Side-chain swaps in a minibinder against a peptidase A2 domain-containing protein

The target, a peptidase A2 domain-containing protein from Cytophagales, is represented by this sequence: MAQKESVIVPMHSIHPKPIVKATLNGKTAYFLLDTGSDINIVNSLGAGEYDFALHKVNYSNRGSIATVNGIERDFSHAYNIHMMIGGKPIHCGFVSMDISSIIKSIRKKTGISIAGIIGSDTMKSYHFIIDYENEVIAMKLEK

The starting design is a 75-residue minibinder: MELAELQITPEEFFELKDEFDEDNDIDEFQIQFLVDPELNAGYGIYDFFFKDSDEYTTFVHDPELKRALIYEERR

Predicted complex (target, then binder):
């Protein structure tokens, strides 16, 4: 009796990084998989569309540093986000910032407007396999 | 060393964490998001490192279950 299962979903982009289809709070949302980012990022300008909340980070003590890939003090915590991939819940946290220029660049190349980026912390936790040969992403999820 | 276990919404948690940062002499802050697929649990880890000290305070928050743990460690 298996307690884990592999969930396999297609890549929605051929170049340069995989894009996966997800839902955020029940709405279709595309995410770039980026092993160069430790942490997940969601576009702050998408909070209204996807119905999630933002809490601006306020470091009154100066010199506070986030561990996310060079993120400065100008970001928010994003919460009330319920993400699903391949019909399965993905329990992960997000920071948020305006990534409009990245979104625009990817849309020009792929025709896809991403909502955010899934980082390596989440990919490691769910044991992602990025299979370029078969153009799929496999994940290990509980039951 | 665990200092507290709280029932706390995400908004309340972020306000508590902001208060902690304001009330203490914090030198460095780190965020990590972890998921344990075997436990079906996702949580944020927020580390606050005190100025001129090897001590730090860690906040672990499960926003879906509205629970937080706060504990103190040394590095």
């Amino acid at each position: 009796m298996a307690q884990k299962e592999s969930v396999i979903v297609p890549m929605h982009s051929i170049h340069p990084k995989p894009i996966v289809k997800a839902t955020l709070n029940g709405k279709t949302a595309y995410f770039l998989l980026d092993t160069g980012s430790d942490i997940n990022i969601v576009n702050s300008l998408g909070a209204g569309e996807y119905d999630f909340a933002l809490h601006k980070v306020n470091y009154s003590n100066r010199g506070s540093i986030a561990t996310v890939n060079g993120i400065e003090r100008d970001f928010s915590h994003a919460y009330n986000i319920h993400m699903m991939i391949g019909g399965k819940p993905i329990h992960c946290g997000f920071v948020s910032m305006d990534i409009s220029s990245i979104i625009k660049s990817i849309r020009k190349k792929t025709g896809i407007s991403i909502a955010g980026i899934i980082g390596s912390d989440t990919m490691k936790s769910y044991h992602f396999i990025i299979d370029y040969e078969n153009e799929v992403i496999a994940m290990k999820l509980e039951k | 060393m665990e200092l507290a276990e709280l029932q706390i919404t995400p908004e309340e948690f972020f306000e508590l964490k902001d208060e902690f940062d304001e009330d203490n002499d914090i030198d460095e802050f780190q965020i990590q998001f972890l998921v344990d697929p075997e436990l079906n649990a996702g949580y944020g880890i927020y580390d606050f490192f005190f100025k001129d000290s090897d001590e730090y305070t860690t906040f672990v928050h499960d926003p879906e279950l509205k629970r937080a743990l706060i504990y103190e460690e040394r590095r």

The target site includes strand residues such as His55, Phe75, His77 and Tyr79, loop residues from Tyr59 to Asn69 and around His91, and helical residues such as Asp121 and Tyr126. All structures and binding effects here are computed predictions, not measurements. Every swap is in the binder, and each mutant is compared with the reference, the best design so far. Initially this is the starting design, which the calculation cannot place confidently on the target.

With arginine in place of Glu38 and histidine in place of Glu64, predicted binding is weaker. Both swaps remove negative charge from binder loops, but neither design has a reliable position on the target, so contacts cannot explain the difference.

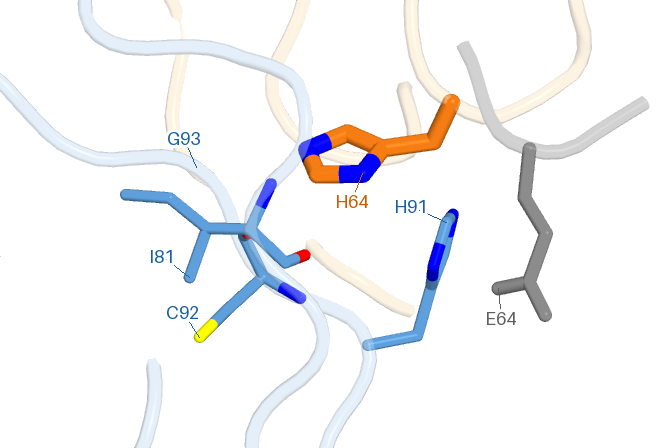
Histidine in place of Glu64 near target His91 and Gly93, with the old side chain gray, the new one orange and target residues blue. The close-ups each come from a single predicted structure, whose polar contacts are dashed; the text counts only contacts that most of the models share.

Arginine in place of Gln32, with glutamate in place of Leu69, is favored by the calculation. The binder now has a definite placement, with Arg32, in its second strand, grazing target Asp121, while Glu69 has no lasting partner. Charge attraction may help, but so light a contact explains little. This mutant becomes the reference.

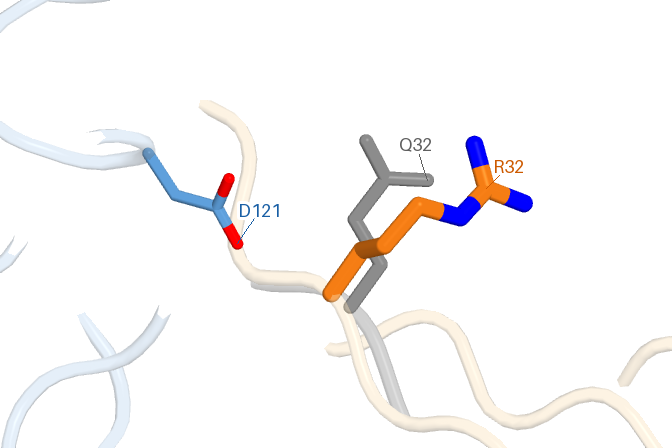
Arginine in place of Gln32, beside target Asp121.

Methionine in place of both Glu11 and Phe14, with tryptophan in place of Phe29, comes out far behind in the prediction. In the reference, the first helix sets Glu11 against target Tyr79 and Phe14 against target His55, His77 and Tyr79, while Phe29 rests on target Val68. The mutant cannot be placed reliably, perhaps because flexible methionine is a poor substitute for a flat ring among aromatic neighbours.

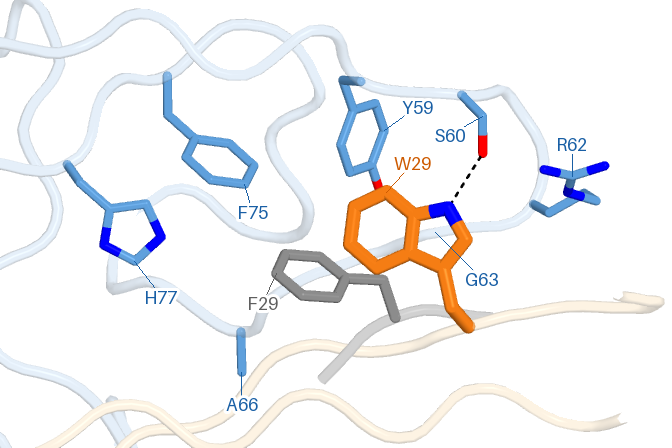
Tryptophan in place of Phe29, with target Tyr59, Ala66 and Phe75.

The modelled interaction gets weaker with arginine in place of both Glu22 and Glu28 and tryptophan in place of Glu38. These glutamates only brush the target, at Asn61 and Arg62, at Thr67, and at Lys143, respectively. The mutant's placement is uncertain, and losing acids near basic target residues is one possible cause.

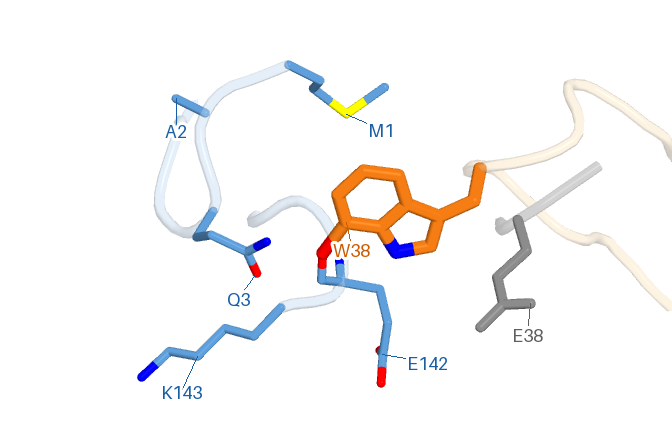
Tryptophan in place of Glu38, near target Glu142 and Lys143.

Alanine in place of Glu11 and aspartate in place of Glu22 are together strongly disfavored by the calculation, which finds no dependable arrangement. Alanine offers less surface to target Tyr79, and aspartate keeps the charge near target Arg62 but shortens its reach. Either could matter.

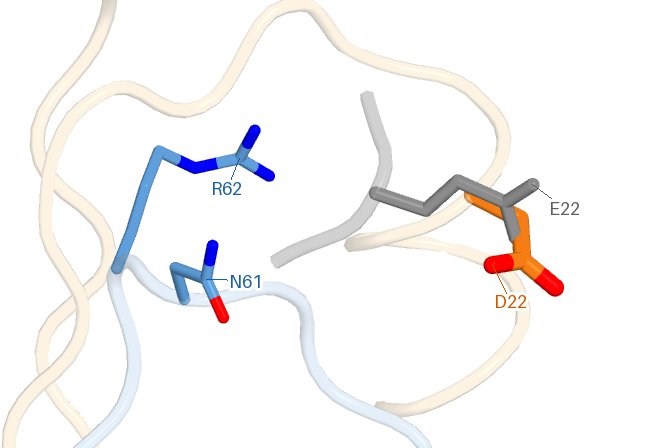
Aspartate in place of Glu22, near target Asn61 and Arg62.

Valine in place of Asp21, with glycine in place of Leu34, is predicted to stabilize the complex greatly. Asp21 makes a salt bridge and a backbone hydrogen bond with target Arg62; Val21 instead lies against target Tyr59 and makes a backbone hydrogen bond with target Asn61. Position 34 stays peripheral, lightly touching target Ser125 and now His91.

The surroundings also shift. Binder Lys17 gains a hydrogen bond to target Tyr59, binder Phe29 settles against the same ring, and binder Asp27 pairs its backbone with target Ala66, while binder Phe29 and Ile31 give up packing against target Val68. A nonpolar cluster around the tyrosine may be worth more than an exposed salt bridge, although glycine's share is unknown. Both swaps enter the reference.

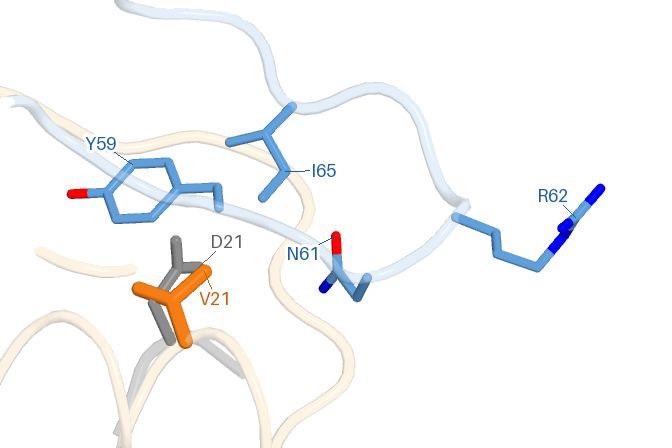
Valine in place of Asp21, with target Tyr59, Asn61, Arg62 and Ile65.

Predicted binding is much weaker with lysine in place of Gln30, leucine in place of Val35 and aspartate in place of Ser53. In the reference, Gln30 lies on target Val68, Val35 meets target Ser125 and Tyr126, and Ser53 has no regular partner. The mutant has no trustworthy placement. A charge beside the nonpolar Val68 might be responsible, but the swaps are not separated.

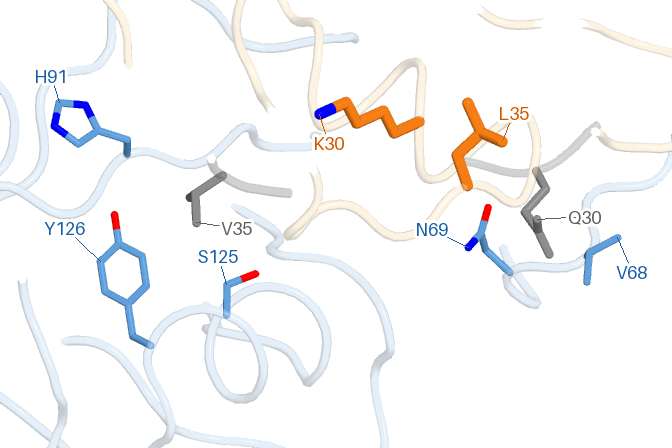
Leucine in place of Val35 and lysine in place of Gln30, overlaid on the reference pose with target Val68, Ser125 and Tyr126.

Asparagine in place of Gln7, aspartate in place of Val21 and leucine in place of Glu69 are together predicted to destabilize the complex greatly, leaving its geometry unresolved. Of the replaced residues, only Val21 consistently touches the target. Returning a charge to its place against target Tyr59 is a likely cost, though this mutant also undoes the earlier swap at position 69.

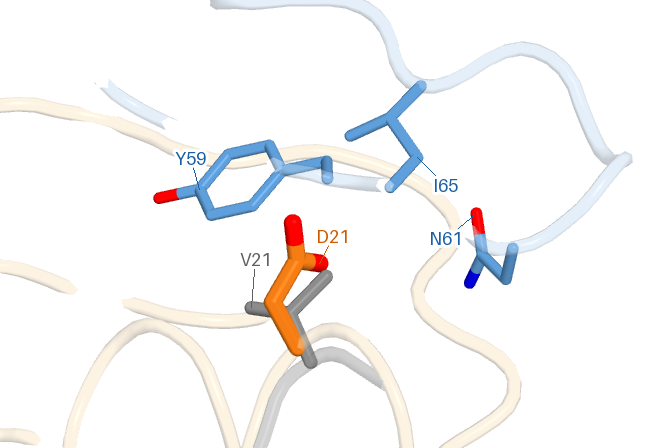
Aspartate in place of Val21, overlaid on the reference pose with target Tyr59, Asn61 and Ile65.

A mutant with lysine in place of Glu19, valine in place of Ile26 and leucine in place of Val35 comes out ahead in the prediction. Position 19 has no lasting contact either way. Val26, though smaller, sits against target Ile65, which isoleucine only skims, and Leu35 retains the contacts with target Ser125 and Tyr126. Binder Asp18 gains a hydrogen bond to target Tyr59, and binder Glu64 now leans on target His91.

A closer fit of the binder loop at position 26 may contribute. Leucine is evidently acceptable at position 35 here, which directs suspicion for its earlier setback toward Lys30 or Asp53. All three swaps pass into the reference.

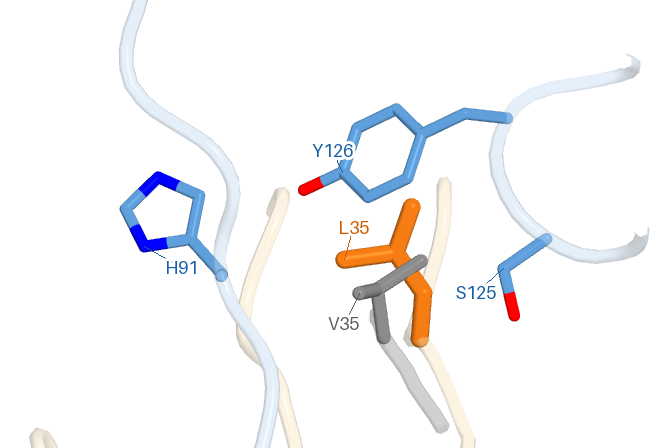
Leucine in place of Val35, with target His91, Ser125 and Tyr126.

With leucine in place of both Phe13 and Val21, the modelled interaction gets much weaker. Position 13 stays out of the interface. Leu21 still reaches target Tyr59 but lacks the backbone hydrogen bond that Val21 now makes with target Arg62. Binder Lys17 and Asp18 lose their hydrogen bonds to target Tyr59, and binder Phe29 loses its backbone pairing with target Ala66. New contacts with target Val57, Asn58 and Val95 do not compensate. The longer side chain may displace the helix, though the swap at position 13 could also disturb the binder's fold.

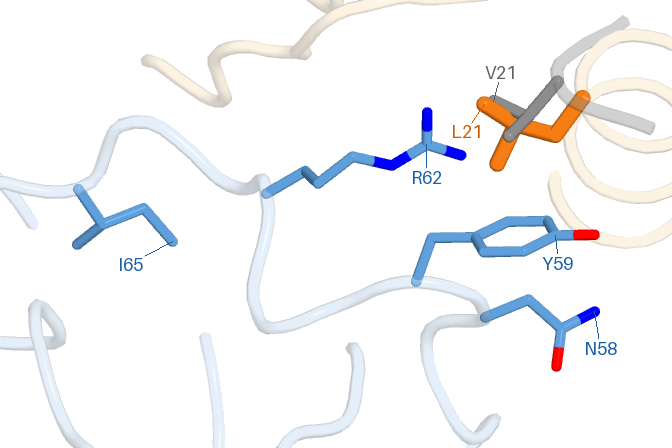
Leucine in place of Val21, with target Asn58, Tyr59, Arg62 and Ile65.

The calculation strongly disfavors tryptophan in place of Phe14 combined with arginine in place of Phe29, and cannot settle on a placement. Reference Phe29 nestles among target Tyr59, Ile65, Thr67 and Phe75, with its backbone bonded to target Ala66 and Val68. Arginine would bring charge into this largely nonpolar patch, while tryptophan may crowd the target's His55, His77 and Tyr79.

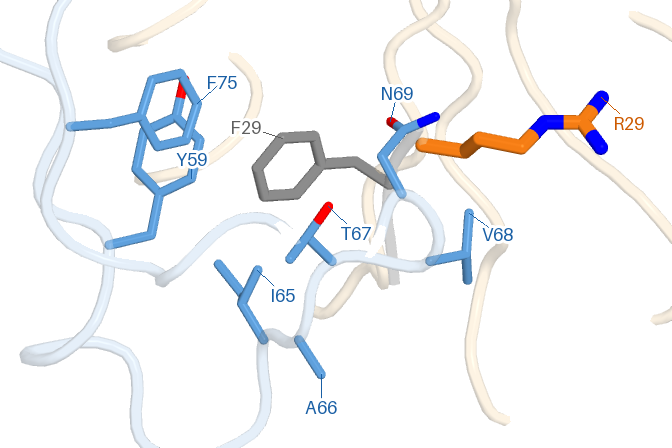
Arginine in place of Phe29, overlaid on the reference pose with target Tyr59, Ile65, Thr67 and Phe75.

Isoleucine in place of Leu3, with lysine in place of both Gln30 and Ala41, leaves predicted binding much weaker. Position 3 remains away from the target. Lys30 loses the contact with target Val68, and Lys41 loses alanine's glancing contact with target His91. Binder Phe29 also releases the backbone of target Ala66, and binder Leu35 leaves target Tyr126. Despite new contacts with target Val95 and Ser125, the second strand appears less well seated.

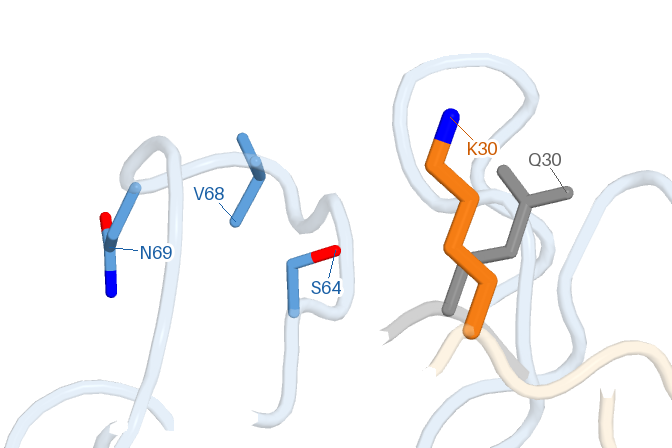
Lysine in place of Gln30, with target Ser64, Val68 and Asn69.

Glutamate in place of Asp18, with proline in place of Glu28, falls far behind in the prediction and has no reliable placement. Asp18 hydrogen-bonds to target His55 and Tyr59, a geometry that a longer acid may miss. Glu28 rests on target Val68, and proline, with its constrained backbone and missing amide hydrogen, could distort the binder strand there.

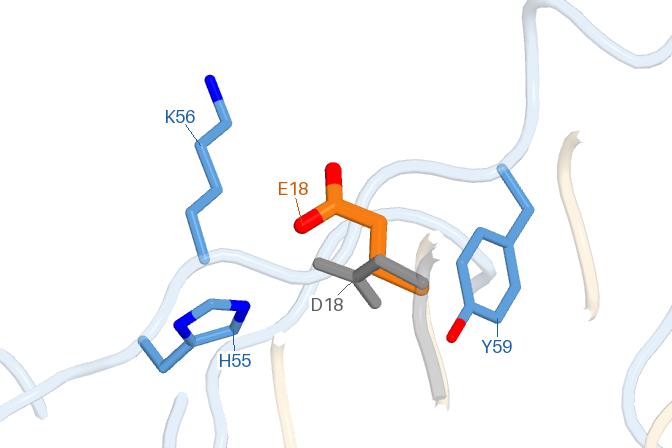
Glutamate in place of Asp18, overlaid on the reference pose with target His55, Lys56 and Tyr59.

The complex is predicted to be greatly destabilized by serine in place of Pro10, lysine in place of Gln30 and isoleucine in place of Leu65. No convincing arrangement emerges. Binder Leu65 has no regular partner, but Pro10 lies against target Tyr79, and serine offers that ring less nonpolar surface. Lys30 again replaces the contact residue for target Val68, making it a recurring suspect, though it is never tested alone.

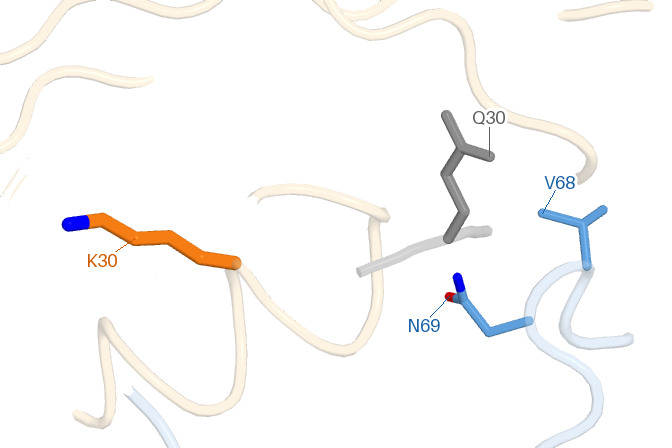
Lysine in place of Gln30, overlaid on the reference pose with target Val68 and Asn69.

Alanine in place of Val21 and leucine in place of Phe29 make the modelled interaction weaker. Ala21 no longer holds any target contact. Leu29 touches target Ile65 and Val68 but gives up Tyr59, Thr67, Phe75 and the backbone pairing. Binder Ile31 picks up target Val68, while binder Glu64 stops leaning on target His91. Nonpolar character seems insufficient when the side chains are too small to fill the space around the tyrosine.

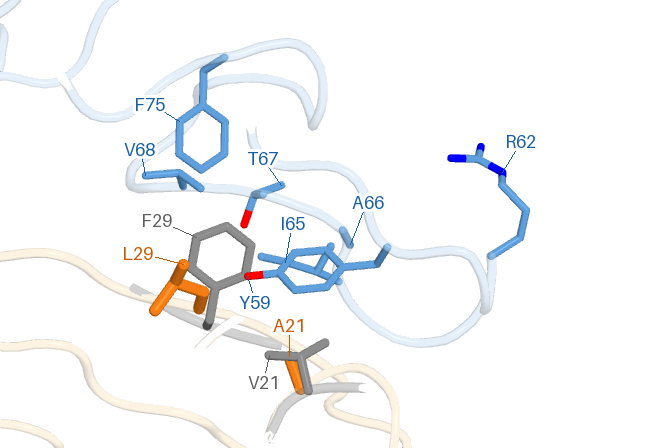
Leucine in place of Phe29 and alanine in place of Val21, with target Tyr59, Ile65, Val68 and Phe75.

Methionine in place of both Glu15 and Pro37, with aspartate in place of Glu64, is heavily disfavored by the calculation. Position 15 still skims target His55, Met37 loses proline's light contact with target Lys4, and Asp64 keeps the hydrogen bond to target His91 but no longer lies against it. Binder Phe33 gains target Val95, but binder Phe29 loses its backbone bond to target Ala66 and binder Leu35 leaves target Tyr126. The contacts do not reveal which swap causes this shift.

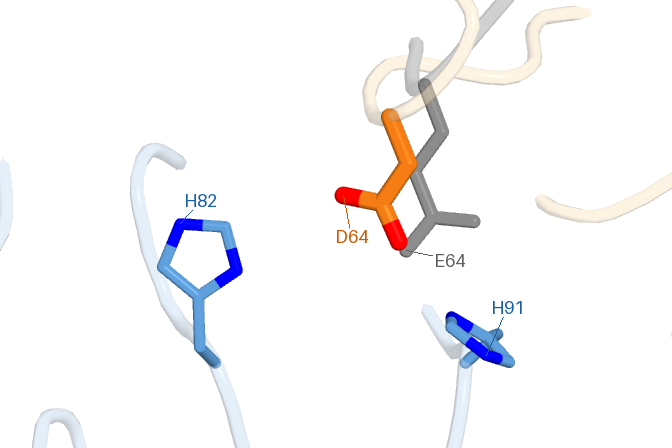
Aspartate in place of Glu64, with target His82 and His91.

The best design overall is the standing reference, which carries Lys19, Val21, Val26, Arg32, Gly34, Leu35 and Glu69. It comes out far ahead of the start in the prediction and has a confidently modelled interface: MELAELQITPEEFFELKDKFVEDNDVDEFQIRFGLDPELNAGYGIYDFFFKDSDEYTTFVHDPELKRAEIYEERR

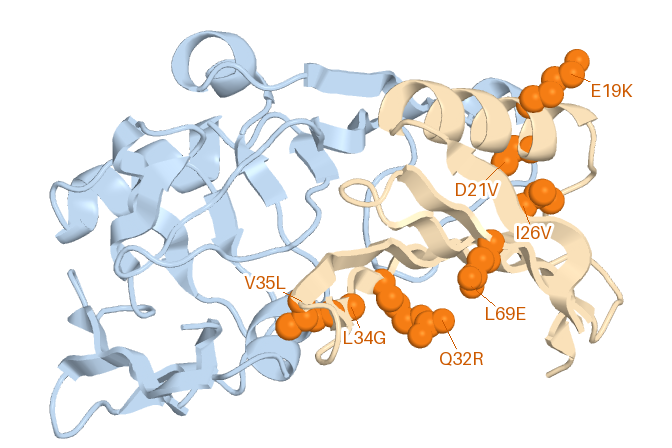
The whole final complex, with the target pale blue, the binder pale orange and side chains that differ from the start as orange spheres.

The predictions favor a binder that grips this target with a helix and a neighbouring strand. In the helix, Pro10 and Glu11 cover target Tyr79, phenylalanine at position 14 meets target His55, His77 and Tyr79, and a compact valine at position 21 suits target Tyr59. Binder Lys17 and the short acid Asp18 hydrogen-bond to that tyrosine. In the following loop, Asp25 forms a salt bridge with target Arg62 and Val26 fits against target Ile65.

In the strand, the favored arrangement pairs the backbone with target Ala66 and Val68, sets phenylalanine at position 29 between target Tyr59 and Phe75, and keeps neutral Gln30 on target Val68. Nonpolar Ile31, Phe33 and Leu35 extend the contact to target Phe75, Phe94 and Tyr126, respectively, while binder Glu64 engages target His91.

The predictions argue against replacing either phenylalanine at positions 14 and 29, changing the size or adding charge at position 21, lengthening Asp18, and introducing proline at position 28 or lysine at position 30. Because every mutant combines swaps, these preferences are inferences, best supported where several mutants point the same way.